Designing a minibinder against a head-tail connector protein

The target is a head-tail connector protein, of the kind that joins a bacteriophage's head to its tail.

Target sequence: MSDVVGAVDLETAKKQLRVEYTEDDALITAYIAAATAQCEQICGREIVKRTDSNALCESVDTVPAAVKTWVLLTVTDLYEKRGASESPVATGRRFYDHLLDGYRTF

The binder is a helical miniprotein of 71 residues.

Starting sequence: SKRYRRLKRLFLKLAKDPNILPLDAMRELRKNMKEPEDFLVFMEVYRENKNTPEGKRMKKIMEEADELEEQ

Predicted complex (target, then binder):
Amino acid sequence: MSDVVGAVDLETAKKQLRVEYTEDDALITAYIAAATAQCEQICGREIVKRTDSNALCESVDTVPAAVKTWVLLTVTDLYEKRGASESPVATGRRFYDHLLDGYRTF
Amino acid sequence: SKRYRRLKRLFLKLAKDPNILPLDAMRELRKNMKEPEDFLVFMEVYRENKNTPEGKRMKKIMEEADELEEQ
């Protein structure tokens, strides 16, 4: 089980996805964790601090808008492809990866 | 909204240009992304048009640009 702290809260993600019901809450929460983990891989640092002294933020509330936007776009792609066995590569991924340029350690 | 209309216009301009090269299109897109919300709204416009000729063209542009950047 991933211990990643999600960079966006569930309510924000649901608003982006236009999902009003609760049946997918566990699924969307898992996608937030997966997208945040990908973001951490790209940036080379924890987004919301767990153990990394170079984490970007101490809490979800202080995650920069660019990072939240990146995570939301990735969650949207994962959610739209749910139940499909296709590749997880998001269309336009390299385009919006630029949202993270200021937050990379490398 | 003004952001939505600006970005939809940009989307259509690039998707309808038969001669634009993928890397040039992506460079133009990046120049017009002034704030993080611009990325979100542009991708929203793209997804709303996913099944139109313009959306399919934009998807191809993005995919070809990704391939070229890997080289």

The site combines a nonpolar patch on the target's helices, including Leu73, Phe95, Tyr96 and Leu99, with a loop at Thr91 and Gly92 and charged residues such as Glu80 and Arg94. All structures and binding outcomes here come from computer prediction, not from measurement. Each variant is built on the running best and compared with it.

The binder's Glu70, in helix 4, forms a salt bridge with the target's Arg94. What does E70K do? The change is predicted to be damaging, and no reliable bound structure emerges. Lysine probably replaces attraction with repulsion, so the starting design stays.

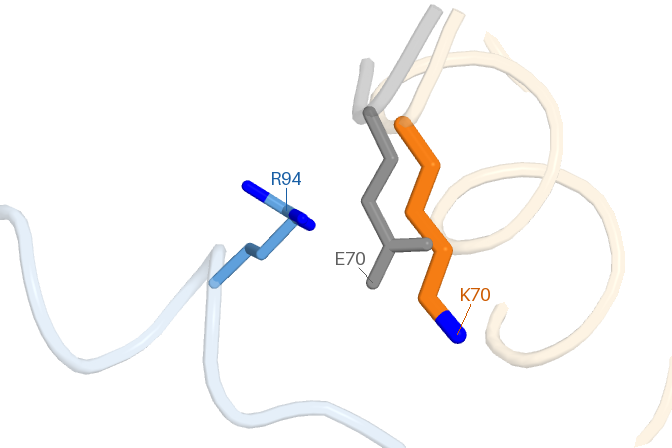
E70K beside the target's Arg94, with the old side chain gray, the new one orange and target residues blue. Dashes in these pictures mark polar contacts in a single prediction; the text goes by what most predictions agree on, which may be fewer bonds.

In binder helix 3, Phe39 rests against the target's Phe95, Tyr96 and Leu99, Leu40 against Thr69 and Leu73, and Met43 against Leu73 and Phe95. How do F39Y, L40Q and M43D fare together? Computed binding goes up sharply, making this the running best. Tyr39 keeps the old ring's partners, Gln40 hydrogen-bonds to the target's Gln16, and Asp43 lies against Leu73 and Tyr96, hydrogen-bonding to the latter. Elsewhere, the binder's Arg30 gains a salt bridge to the target's Asp101, while its Glu44 loses one to Arg18. Well-matched polar groups may explain the gain, but no single change can be credited.

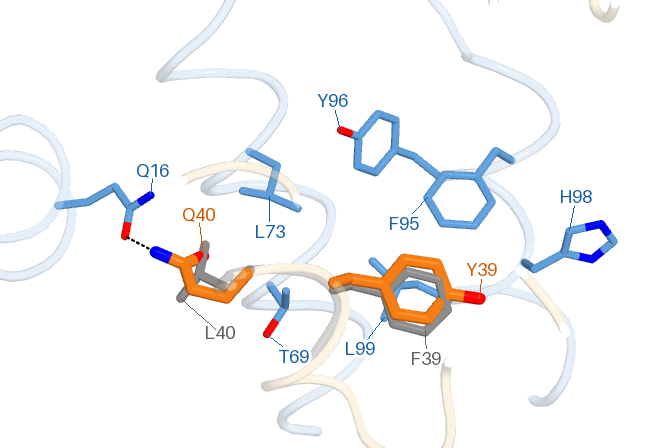
F39Y and L40Q with the target's Gln16, Thr69, Leu73, Phe95, Tyr96, His98 and Leu99.

Val45, in binder helix 3, has no steady contact with the target. What follows from V45I? It is predicted to be advantageous and is carried forward. Ile45 makes no lasting contact either, so the interface does not explain the result; the extra carbon may improve packing within the binder.

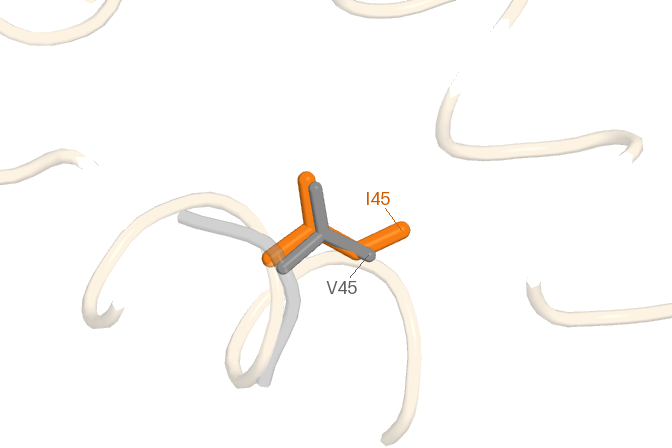
V45I, with no target residue near enough to draw.

Leu21, in a binder loop, makes no consistent target contact. How does L21E turn out? Computed binding goes down steeply, and leucine stays. Glu21 also lies away from the target, so contacts offer no explanation. Perhaps a charge disturbs nonpolar packing that supports the fold.

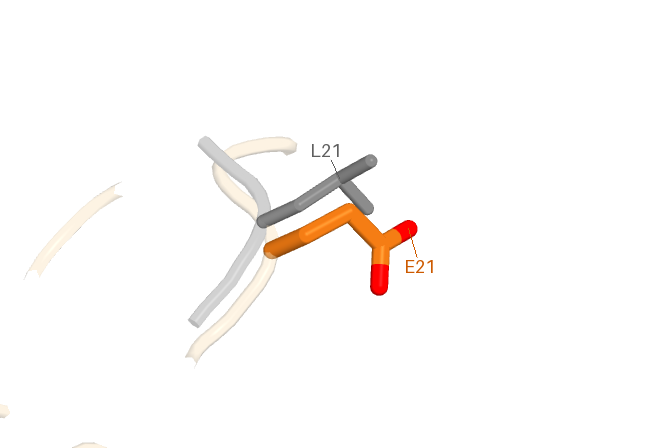
L21E, with no target residue within drawing range.

The binder's Asp43 bonds to the target's Tyr96, its Arg47 forms salt bridges with Asp77 and Glu80, and its Asp66 hydrogen-bonds to the backbone of Gly92 and Arg93. What happens with D43W, R47F and D66Y? The trio is predicted to be very damaging and is dropped. No dependable binding arrangement appears. Bulky rings probably suit these polar partners poorly, though this variant cannot apportion the blame.

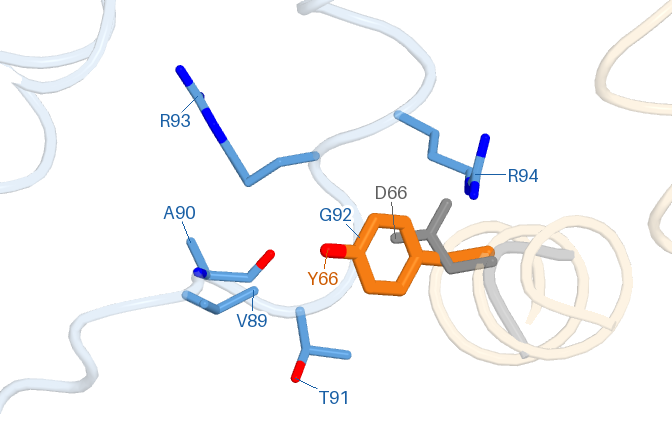
D66Y, laid onto the earlier design's pose, with the target's Val89, Ala90, Thr91, Gly92, Arg93 and Arg94.

The binder's Gln40, Asp43 and Glu70 make polar bonds with the target's Gln16, Tyr96 and Arg94, respectively. What is the effect of Q40I, D43A and E70L? Computed binding falls a long way, and the variant is discarded. Ile40 meets the target's Thr69 and Leu73, Ala43 touches Tyr96, and Leu70 only grazes Arg94. The added nonpolar surface apparently cannot repay the combined loss of hydrogen bonds and a salt bridge.

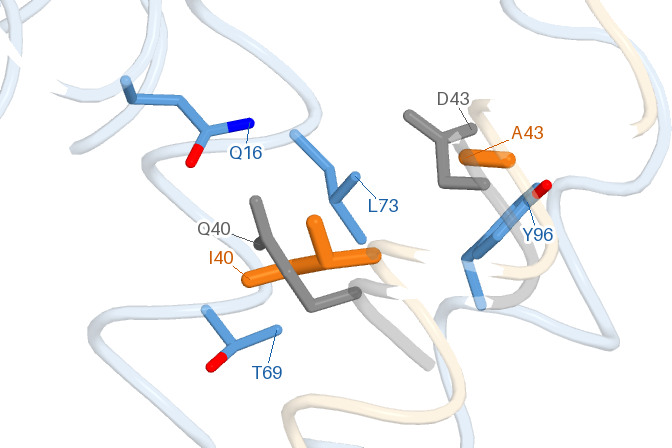
Q40I and D43A with the target's Gln16, Thr69, Leu73 and Tyr96.

The binder's Tyr39 nestles among the target's Phe95, Tyr96 and Leu99. What does Y39R bring? The prediction is severe damage, with no trustworthy complex, so tyrosine remains. A flexible, charged side chain is probably a poor substitute for a flat ring in these nonpolar surroundings.

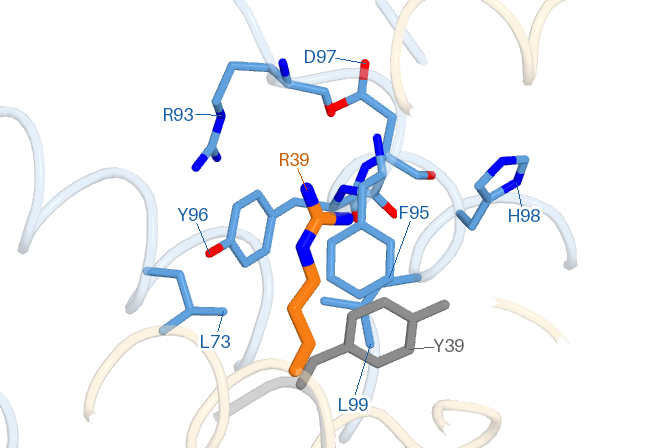
Y39R, laid onto the earlier design's pose, with the target's Leu73, Arg93, Phe95, Tyr96, Asp97, His98 and Leu99.

The binder's Asp66 bonds to the target backbone at Gly92 and Arg93 and touches Arg94. How does D66Y behave alone? Computed binding goes down heavily, and the change is rejected. The binder's placement becomes uncertain. A small carboxylate can accept hydrogen bonds from neighboring backbone NH groups, an arrangement that tyrosine probably cannot reproduce. This change could by itself account for the earlier result with D43W and R47F.

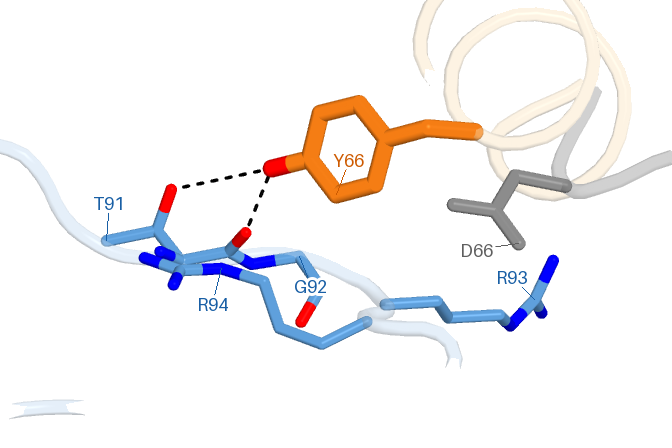
D66Y with the target's Thr91, Gly92, Arg93 and Arg94.

Tyr46, in binder helix 3, now only brushes the target's Tyr96. What comes of Y46V? It is predicted to be highly advantageous and joins the running best. Valine touches Tyr96 just as lightly, but the binder's Asp43 gains a salt bridge to the target's Arg93, and its Tyr39 reaches His98. Removing the ring may let neighbors settle more closely, even though the binder's Lys59 now approaches the target's similarly charged Lys81.

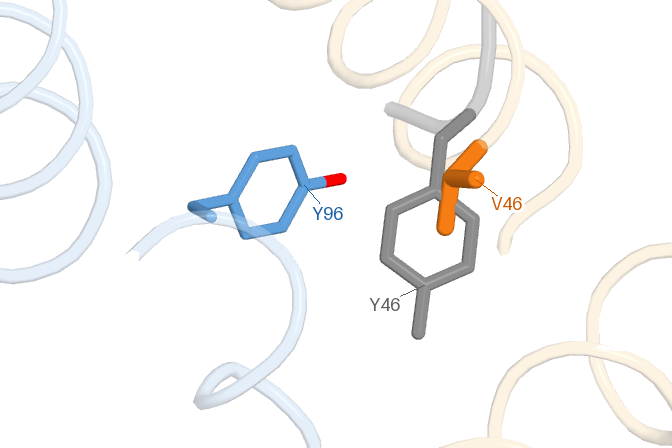
Y46V beside the target's Tyr96.

The binder's Arg30 bonds with the target's His98 and Asp101, its Tyr39 fills the patch around Phe95, and its Glu63 hydrogen-bonds to Thr91. Where do R30K, Y39G and E63P lead? Computed binding drops sharply, no convincing complex forms, and none is kept. Glycine removes the ring, and both glycine and proline tend to destabilize helices. These are plausible causes, but their shares cannot be separated.

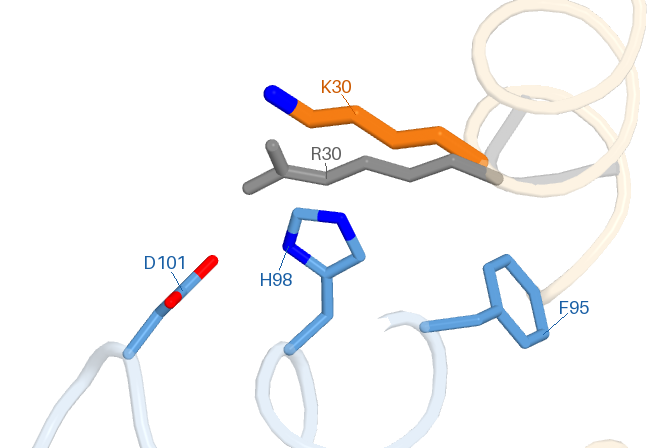
R30K, laid onto the earlier design's pose, with the target's Phe95, His98 and Asp101.

The binder's Asp43 touches the target's Leu73, hydrogen-bonds to Tyr96 and pairs with Arg93. What does D43I do? This change is predicted to be very damaging, so aspartate stays. Isoleucine lies against Leu73 and Phe95 but makes neither polar bond, and the binder's Arg30 and Tyr39 lose their links to the target's His98. Despite its nonpolar neighbors, the position appears to need a partner for Tyr96 and Arg93.

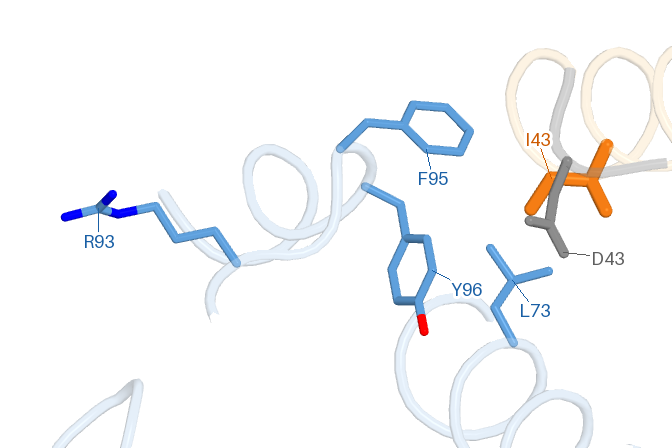
D43I with the target's Leu73, Arg93, Phe95 and Tyr96.

Glu69, in binder helix 4, forms a salt bridge with the target's Arg94. How does E69D compare? It is predicted to be tolerated, but offers no clear gain and is not adopted. The shorter acid scarcely reaches Arg94, suggesting that this particular bridge contributes little.

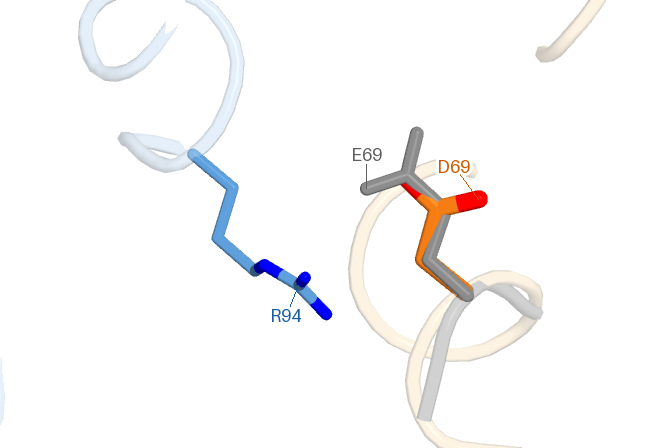
E69D beside the target's Arg94.

The binder's Tyr39 contacts the target's Phe95, Tyr96, His98 and Leu99, while its Glu63 and Asp66 bond along the stretch from Thr91 to Arg94. What results from Y39M, E63D and D66F? Computed binding goes down greatly, with no reliable placement, and the running best stands. A ring at binder position 66 again seems a likely culprit, although losing the ring at 39 or shortening the acid at 63 could also matter.

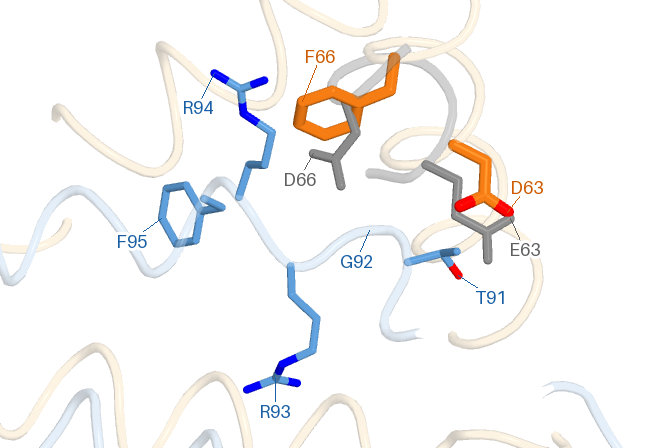
D66F and E63D, laid onto the earlier design's pose, with the target's Thr91, Gly92, Arg93, Arg94 and Phe95.

Pro36, at the start of binder helix 3, sits against the target's Ala65, Ala66 and Thr69. How does P36L fare? Heavy damage is predicted, and proline is retained. The variant has no well-defined bound position. Compact, rigid proline may both start the helix and fit a shallow surface where leucine is too large.

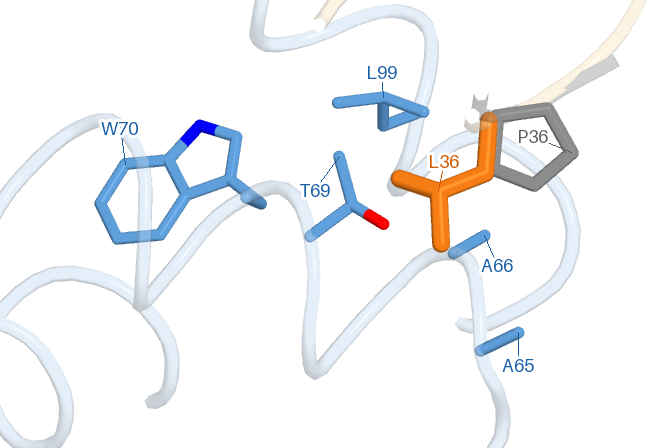
P36L, laid onto the earlier design's pose, with the target's Ala65, Ala66, Thr69, Trp70 and Leu99.

Arg30, in binder helix 2, hydrogen-bonds to the target's His98 and forms a salt bridge with Asp101. What is the outcome of R30I? Computed binding stays about level, so the change is tolerated but not carried forward. Isoleucine rests on the target's Phe95 and His98, and this packing may offset the lost polar bonds.

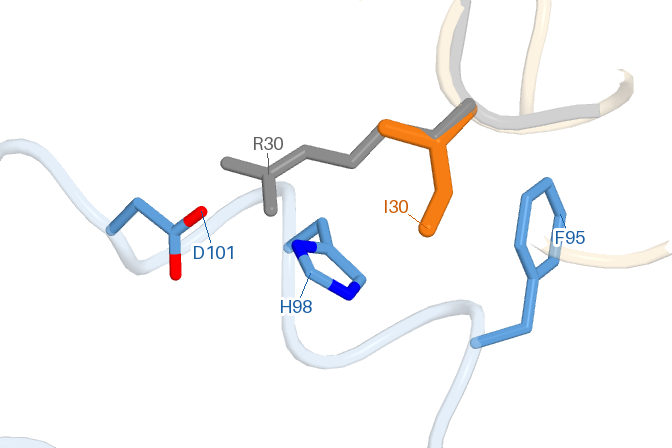
R30I with the target's Phe95, His98 and Asp101.

The binder's Leu29 touches the target's Phe95, its Glu63 hydrogen-bonds to Thr91, and its Glu69 pairs with Arg94. What happens with L29I, E63L and E69F? The combination is predicted to be strongly damaging and is set aside. All three still touch their partners, but both polar bonds disappear, and the binder's Phe42 loses contact with the target's Phe95 and Tyr96. Lost bonds and looser packing may both contribute, with no single change isolated.

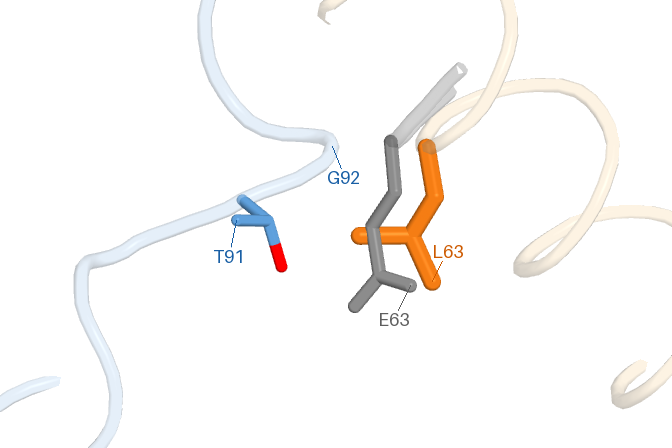
E63L with the target's Thr91 and Gly92.

The best design overall carries F39Y, L40Q, M43D, V45I and Y46V. Its modelled interface is confident, and its computed binding is far above that of the start.

Final sequence: SKRYRRLKRLFLKLAKDPNILPLDAMRELRKNMKEPEDYQVFDEIVRENKNTPEGKRMKKIMEEADELEEQ

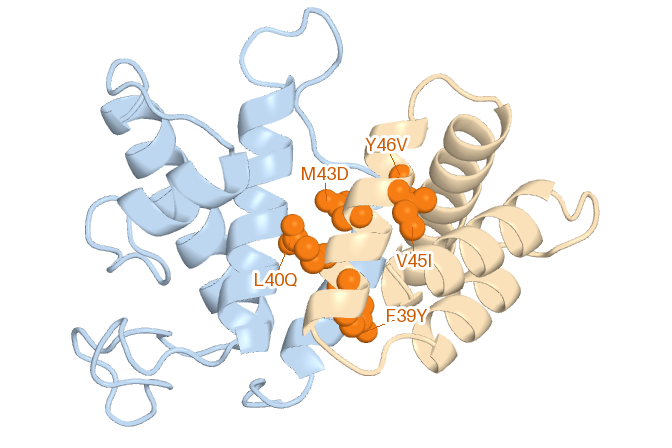
The final complex, with the target pale blue, the binder pale orange and side chains that differ from the start as orange spheres.

The predictions favor a binder that surrounds the target's Phe95 with nonpolar side chains, here Met26, Leu29, Met33, Phe42 and Met62, together with an aromatic ring at 39 and a compact proline at 36. They favor Asp43 facing the target's Tyr96 and Arg93, and Asp66 facing the backbone from Gly92 to Arg94. The binder's Gln40, Arg47 and Glu63 supply further polar bonds, though none is tested alone, while positions 30 and 69 allow some latitude. Away from the main contacts, the predictions prefer leucine at 21, isoleucine at 45 and the smaller valine at 46. They disfavor a positive charge at 39 or 70, a ring at 66, and trading the acid at 43 for a nonpolar side chain.